The target was the helicase ATP-binding domain of MJ1401, a probable ATP-dependent helicase from Methanocaldococcus jannaschii: KAGLLNGDDLLIISATSSGKTLIGELAGIKNLIKTGKKFLFLVPLVALANQKYLEFKERYEKLGFKVSLRVGLGRIGKKVDVETSLDADIIVGTYEGIDYLIRTKRLKDIGTVVIDEIHSLNLEERGARLDGLIGRLRFLFKEAQKIYLSATIGNPKELAKQLNAKLVLYN

The starting design was a 70-residue minibinder: MRKRIREKILPYFLKYLAEFLPQYSPEVRRIIIEIFASDDEFYDEFAEFLKENGMQDLIEEFIEVREKRS

Structure prediction before any mutation:
Amino acid sequence: KAGLLNGDDLLIISATSSGKTLIGELAGIKNLIKTGKKFLFLVPLVALANQKYLEFKERYEKLGFKVSLRVGLGRIGKKVDVETSLDADIIVGTYEGIDYLIRTKRLKDIGTVVIDEIHSLNLEERGARLDGLIGRLRFLFKEAQKIYLSATIGNPKELAKQLNAKLVLYN
Amino acid sequence: MRKRIREKILPYFLKYLAEFLPQYSPEVRRIIIEIFASDDEFYDEFAEFLKENGMQDLIEEFIEVREKRS
């Protein structure tokens, strides 16, 4: 269908969450092995970020990769318990946590960005923030492969066009 | 590509991949194969890995994907 292209940005849509997450994960690891450039994995919620961090840490630290976690700051009086190393090979984080690092120019040498749950673009305030994050990623990290993961949505071709990404639909 | 990463990590990553590829649907497997088949630097190692692990059906899919890209 869409020949999975070396370096092309992708929008992956499926009802089966484990399949598309795996596809994004493996594309990121392939690029990391190939180039040595960082692999960023972004999710909307702190709980999801913690879960993915532990999974990736267990899988990839034994292969020699350093995995770190970046979540948003706890502005509502809670200290963020974050093990963030900007020299890590793989950074799992929330949209807000990673966007802060991008806006403050603390991230470089990015080879792959996986952005999970992108159907959040349809949410009022959250969608606008996500749209801004995507714009910054596309402008600042043009060479990084962006891989957008989404649940089933009503207008997949329109979203792929907006993201300048090749659409991968299955199931 | 850094020599250390390729020499130390690639064989272990491929072993990890072999453990779970058969668990997934043909559609997911095809997409993963397309990711690796599209990468000229990984083609020979990935093809050899599939052969060494007895994944003949996946080798045939891999070759088909490479031929379409040519």
């Amino acid at each position: 269908k869409a020949g999975l292209l070396n370096g092309d940005d992708l929008l992956i849509i499926s009802a089966t969450s484990s399949g598309k997450t795996l596809i994004g994960e493996l594309a990121g690891i392939k690029n990391l092995i190939k180039t040595g450039k960082k692999f960023l994995f972004l999710v909307p919620l702190v709980a999801l970020a913690n879960q993915k961090y532990l999974e990736f840490k267990e899988r990839y630290e034994k292969l020699g990769f350093k995995v770190s976690l970046r979540v948003g700051l706890g502005r509502i009086g809670k200290k963020v318990d974050v093990e963030t190393s900007l020299d890590a090979d793989i950074i799992v984080g929330t949209y807000e946590g990673i966007d802060y690092l991008i806006r403050t120019k603390r991230l470089k040498d990015i080879g792959t960005v996986v952005i999970d749950e992108i159907h959040s673009l349809n949410l009022e305030e959250r969608g606008a923030r996500l749209d801004g994050l995507i714009g910054r990623l596309r402008f600042l990290f043009k060479e990084a492969q962006k891989i957008y993961l989404s649940a089933t949505i009503g207008n997949p071709k329109e979203l792929a066009k907006q993201l300048n990404a090749k659409l991968v639909l299955y199931n | 590509m850094r020599k250390r990463i390729r020499e130390k990590i690639l064989p272990y990553f491929l072993k990890y991949l072999a453990e779970f590829l058969p668990q997934y649907s043909p559609e997911v497997r095809r997409i993963i194969i397309e990711i690796f088949a599209s990468d000229d630097e990984f083609y020979d190692e990935f093809a050899e890995f599939l052969k060494e692990n007895g994944m003949q059906d996946l080798i045939e899919e891999f070759i088909e994907v490479r031929e379409k890209r040519s």

The site centred on a target helix with a hydrophobic stretch (L22, I23, L26, A27, I29 and I33) and the lysines K30 and K34. It was flanked by the target's R59, Y60 and L63, its strand residues V168 and Y170, and its N-terminal loop around L4 and L5. Every structure and binding effect described here was computed rather than measured.

The first mutant combined two binder replacements, Y16N and I31L. Y16, in helix 1, hydrogen-bonded to target R59, while I31, in helix 2, lay against target I23, V168 and Y170. Predicted binding was worse than that of the starting design. The mutant could not be placed reliably on the target, so neither its contacts nor each replacement's share of the loss could be judged.

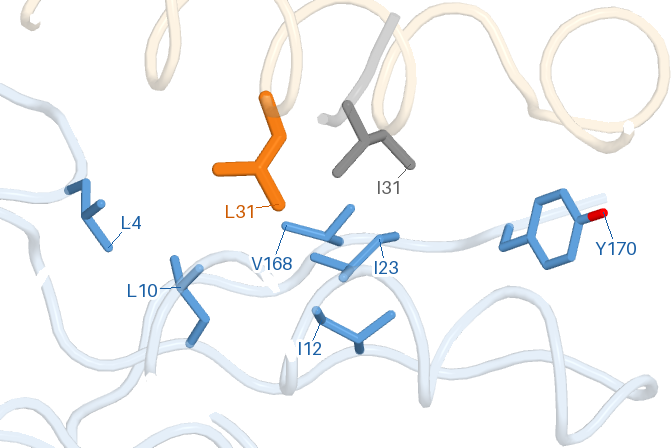
I31L near target I23, V168 and Y170, with the old side chain in gray, the new one in orange and target residues in blue. Here and below, any dashes link polar atoms that lie close in one sampled model; only those that persist from model to model count as bonds in the text.

L17A shortened a helix 1 leucine that touched target L26. This mutant was predicted to preserve affinity, and the starting design remained the current lead. Alanine made no lasting contact with the target, and binder E41 lost touch with target K34. The leucine may have been dispensable because other binder residues also covered L26.

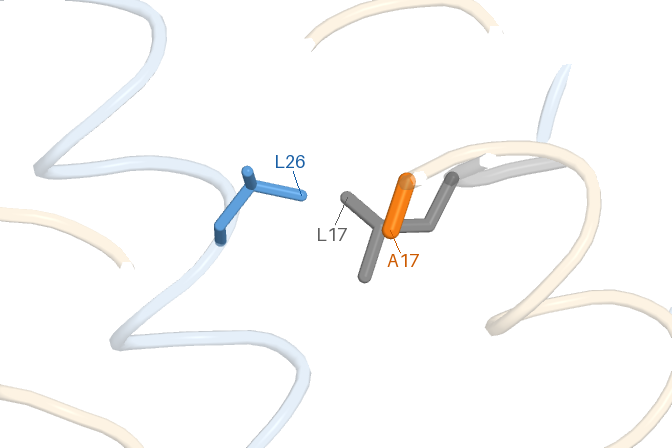
L17A beside target L26.

F13V and F42W changed two phenylalanines: F13 in helix 1 met target L26, I29 and I33, and F42 in helix 3 met target K30, I33 and K34. Against the target, the modelled mutant performed worse than the current lead. No trustworthy complex emerged to show whether the smaller valine, the larger tryptophan or both were responsible.

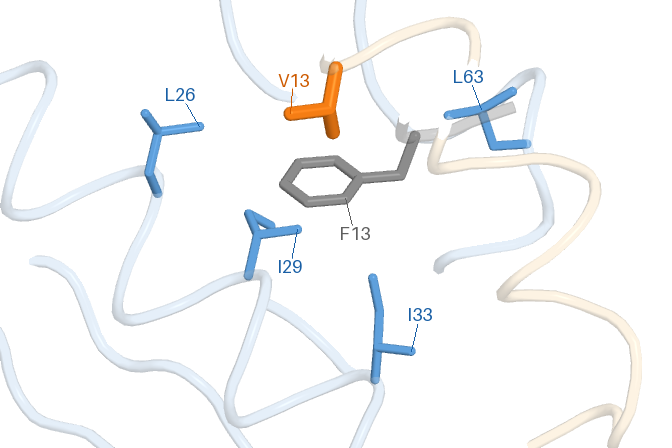
F13V among target L26, I29, I33 and L63.

Y24Q replaced a tyrosine that rested on target L22 from the loop between binder helices 1 and 2. Incorporating it was predicted to boost affinity greatly, and the mutant became the current lead. Glutamine only grazed L22. Binder F36 gained contact with target L26, while binder L17 and E41 lost theirs with L26 and K34, respectively. Removing the ring may have let the binder settle differently, though these shifts hardly explain so large a gain.

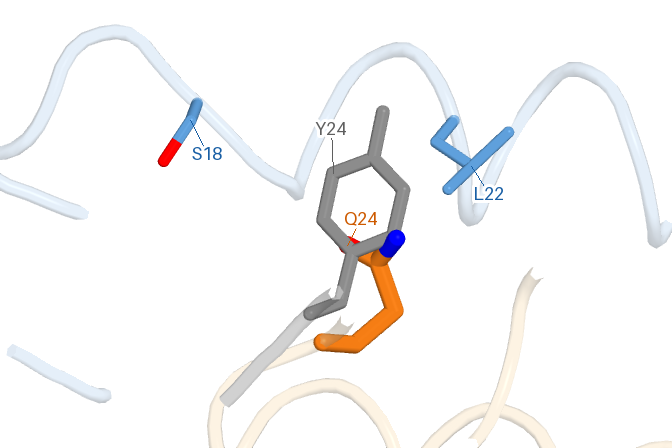
Y24Q beside target S18 and L22.

Next came F20Q with E34M. In the current lead, F20 in helix 1 touched target L22, and E34 in helix 2 had no consistent partner. Computed binding was far better, and both replacements were carried forward. Q20 merely brushed L22, while M34 lay against target G3 and L5. A flexible, nonpolar methionine plausibly suited that loop better than a charged glutamate, but neither replacement was tested alone.

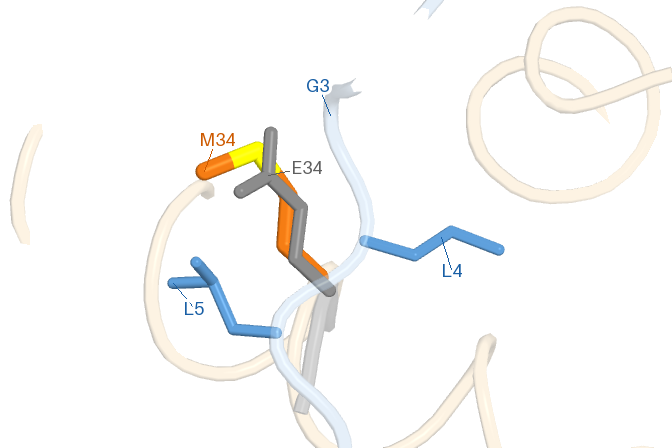
E34M alongside target G3, L4 and L5.

R69P changed a helix 4 arginine that contacted target L4. The prediction classed it as affinity-preserving, and it was not kept. Proline still touched L4, and so near the end of the chain its tendency to break helices probably mattered little.

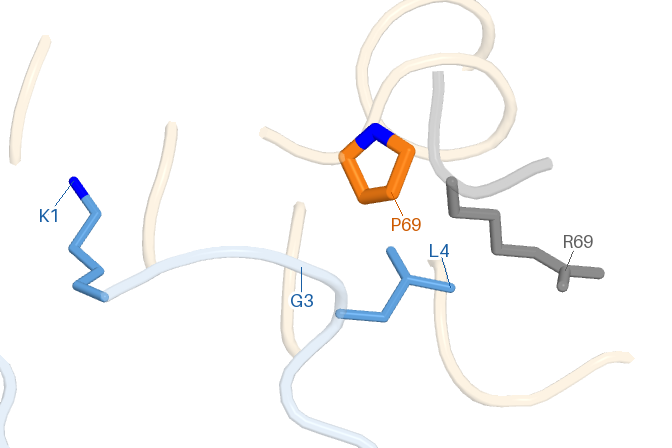
R69P near target K1, G3 and L4.

L10F enlarged a leucine, in the loop before helix 1, that only skimmed target I33. The mutant was predicted to perform on par with the current lead, which stayed in place. The ring made fuller contact with I33, but binder D39 lost its salt bridge to target K30, so the effects may have cancelled.

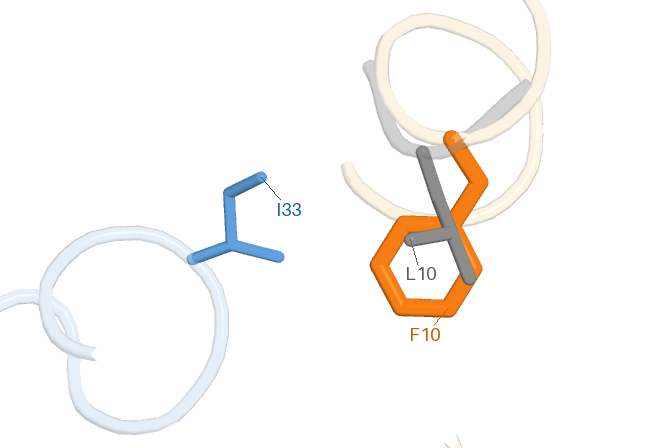
L10F next to target I33.

L17I and F42V altered a leucine then touching target L26 and the phenylalanine lying on target K30 and I33. Incorporating the pair was expected to reduce affinity. I17 still reached L26, but V42 kept only K30. Among other shifts, binder I32 and F36 lost target I23 and L26, respectively. Valine may have been too short to stand in for the ring, although L17I could also have contributed.

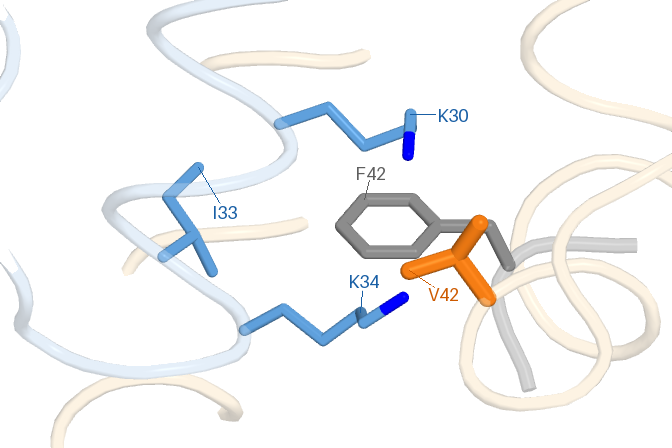
F42V facing target K30, I33 and K34.

F42L, on its own, put leucine in place of that same ring against target K30 and I33. Predicted binding was weaker than the current lead's. Leucine touched K30 and K34 but missed I33. Binder E41 gained a salt bridge to K34, while binder D39 lost its bridge to K30. Hydrophobicity alone was apparently not enough without the ring's shape and reach.

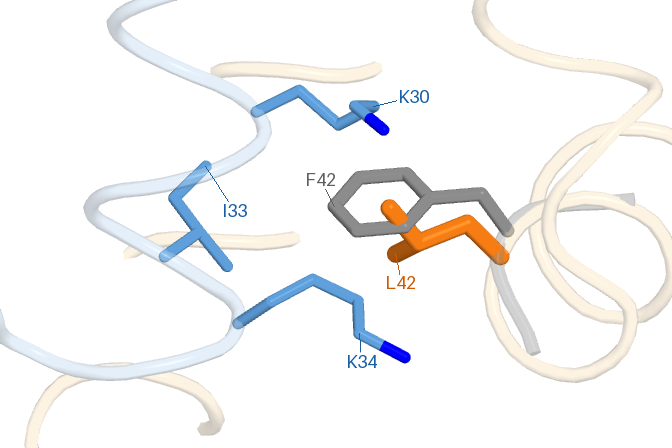
F42L with target K30, I33 and K34.

I5V was paired with F42Y. The binder's loop residue I5 leaned on target I33, which F42 touched along with K30. This mutant came out as affinity-lowering in the prediction. V5 had no stable target contact, and Y42 lay along K30 and K34, hydrogen-bonding to the K30 backbone. Both positions had let go of I33, a plausible source of the loss.

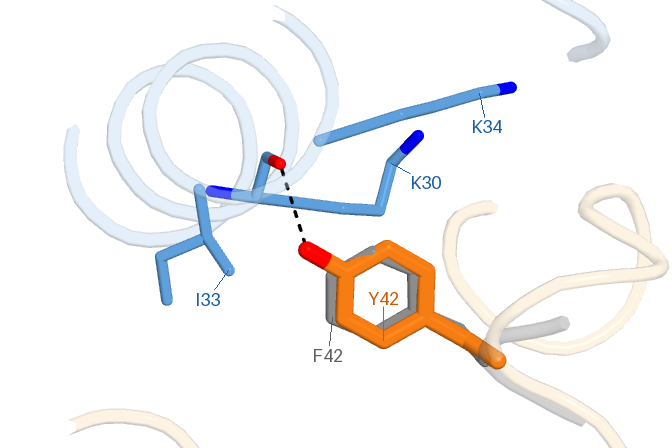
F42Y, made together with I5V, near target K30, I33 and K34.

R2F and S38L replaced a loop arginine that brushed target K34, T35 and G36, and a helix 2 serine that touched target L4 and hydrogen-bonded to the N6 backbone. The modelled mutant fared worse against the target than the current lead. F2 settled on G36, while L38 only skimmed G3 and L4. Leucine has no hydroxyl to offer an exposed backbone, which may have mattered, though its effect was not isolated.

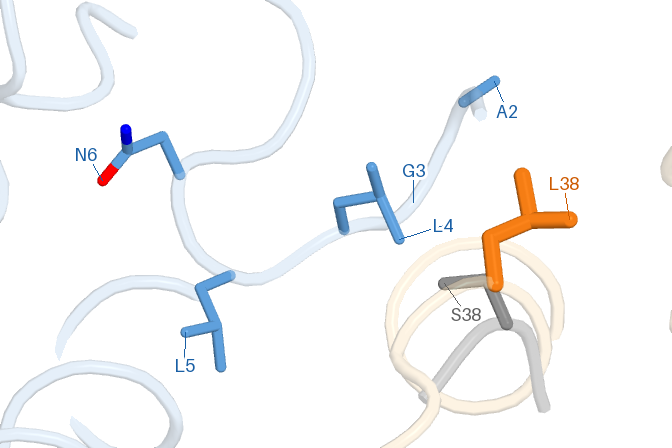
S38L beside the target loop from A2 to N6.

I35V came with K68Y. I35 in helix 2 nestled among target L5, A27 and K30, whereas K68 in helix 4 had no regular target contact. Incorporating both was predicted to lower affinity. Valine kept the same partners and tyrosine found none, so the contacts left the result unexplained. A looser fit by the smaller valine was one possibility.

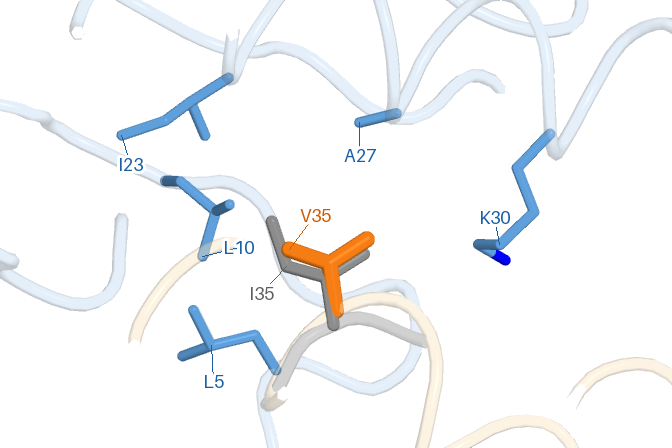
I35V among target L5, A27 and K30.

F42Y was then made alone, adding just a hydroxyl to the ring that touched target K30 and I33. Computed binding was far worse than that of the current lead. Tyrosine hydrogen-bonded to the backbone of target K30 and K34, yet lost I33, as valine and leucine had. The new bonds seemingly could not make up for that hydrophobic contact. Why the drop was larger without I5V was unclear.

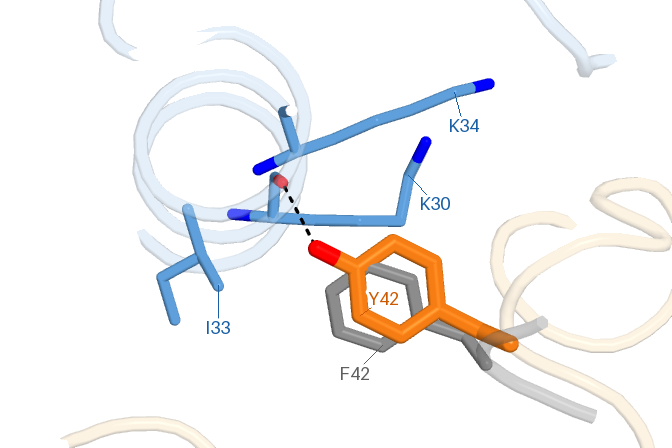
F42Y alone, beside target K30, I33 and K34.

L10N put a small polar residue in place of the loop leucine that grazed target I33. It was predicted to be affinity-enhancing, and this mutant became the current lead. Binder N10 and F13 both reached target L63, and binder E41 formed a salt bridge with target K34, while binder I9 left target I33, L63 and F65. The loop probably rearranged, a change not seen in the contacts of L10F.

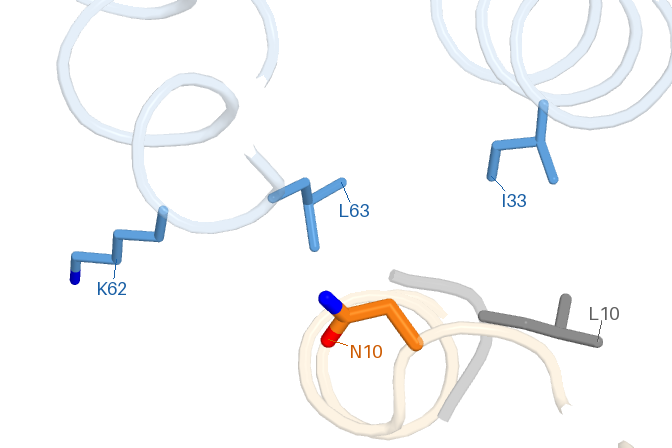
L10N near target I33, K62 and L63.

I9S and L58Y changed a loop isoleucine and a helix 4 leucine, neither of which now held a steady contact with the target. The mutant was predicted to perform far worse than the current lead. The new side chains did not engage the target either, but binder I32 lost target L22 and I23, and binder M34 lost target L4. One or both of the old residues may have supported the binder's own fold.

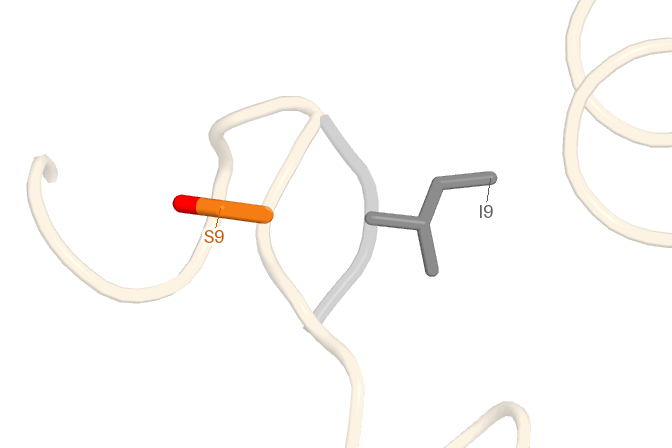
I9S, with the old binder laid onto the new pose and no target residue close enough to draw.

F13L was combined with R69L. F13 now sat among target L26, I29, I33, Y60 and L63, while R69 no longer had a persistent partner. Incorporating these replacements was expected to reduce affinity. L13 retained only I29, L69 brushed target K1, and binder S38 lost its hydrogen bond to the target L5 backbone. An underfilled pocket at position 13 seemed the likelier cause.

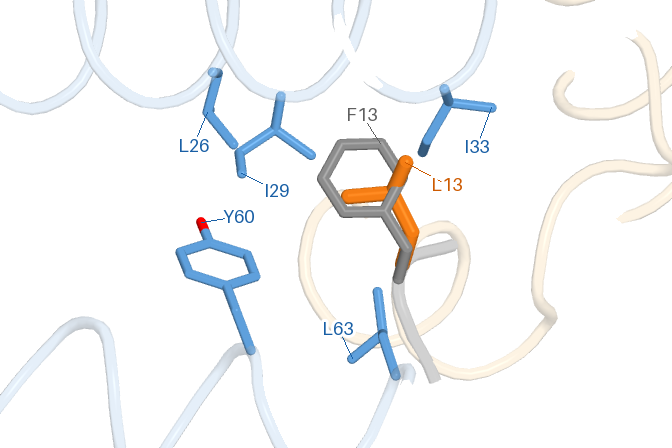
F13L, made together with R69L, among target L26, I29, I33, Y60 and L63.

F13L by itself removed the ring from the same pocket. Predicted binding was worse than that of the current lead. Leucine again reached only target I29, and binder M34 traded target L4 for A2. This replacement was thus enough to cause a loss, probably because leucine could not span the pocket.

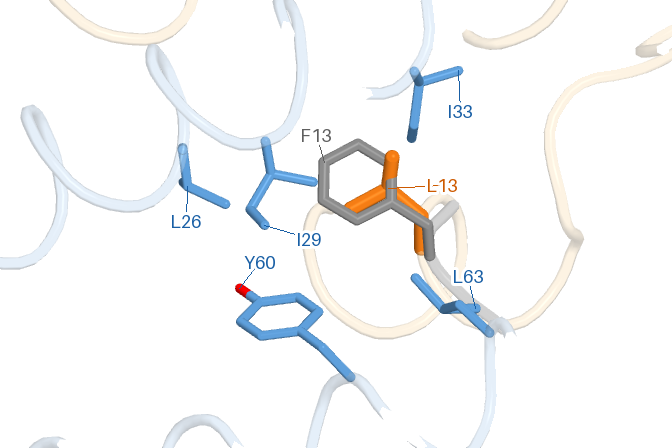
F13L alone, among target L26, I29, I33, Y60 and L63.

The best design overall carried L10N, F20Q, Y24Q and E34M. Its interface was modelled with confidence, and it was predicted to bind far better than the starting design: MRKRIREKINPYFLKYLAEQLPQQSPEVRRIIIMIFASDDEFYDEFAEFLKENGMQDLIEEFIEVREKRS

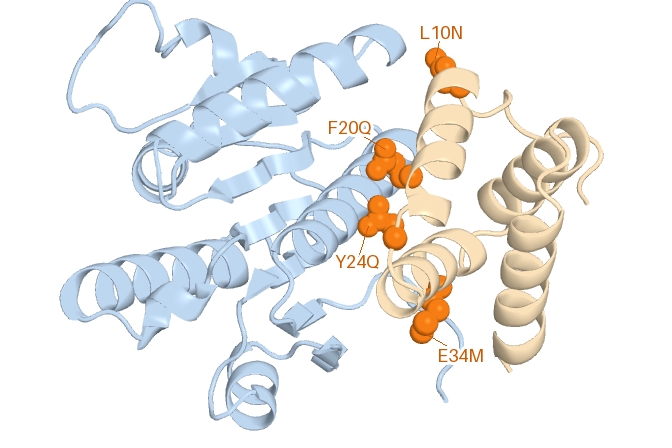
The whole final complex, with the target in pale blue, the binder in pale orange and the side chains that differ from the start as orange spheres.

Against this target, the predictions favored phenylalanine at binder positions 13 and 42, one spanning the pocket from target L26 to L63 and the other lying along K30 and K34 while reaching I33. Helix 2 supplied a nonpolar face of V28, I31, I32, I35 and F36, with M34 and the small, hydrogen-bonding S38 against the target's N-terminal loop. Binder Y16 hydrogen-bonded to target R59, and the acidic D39 and E41 paired with target K34, although none of these or the helix 2 positions was tested singly.

At the edges, the predictions favored polar amides: asparagine at 10, glutamine at 24 and, together with M34, glutamine at 20. They argued against leucine at 13 and against leucine or tyrosine at 42, even when new hydrogen bonds formed. The paired replacements also suggested caution about shrinking I35, enlarging S38, or treating residues such as I9 and L58 as free to change just because they did not touch the target.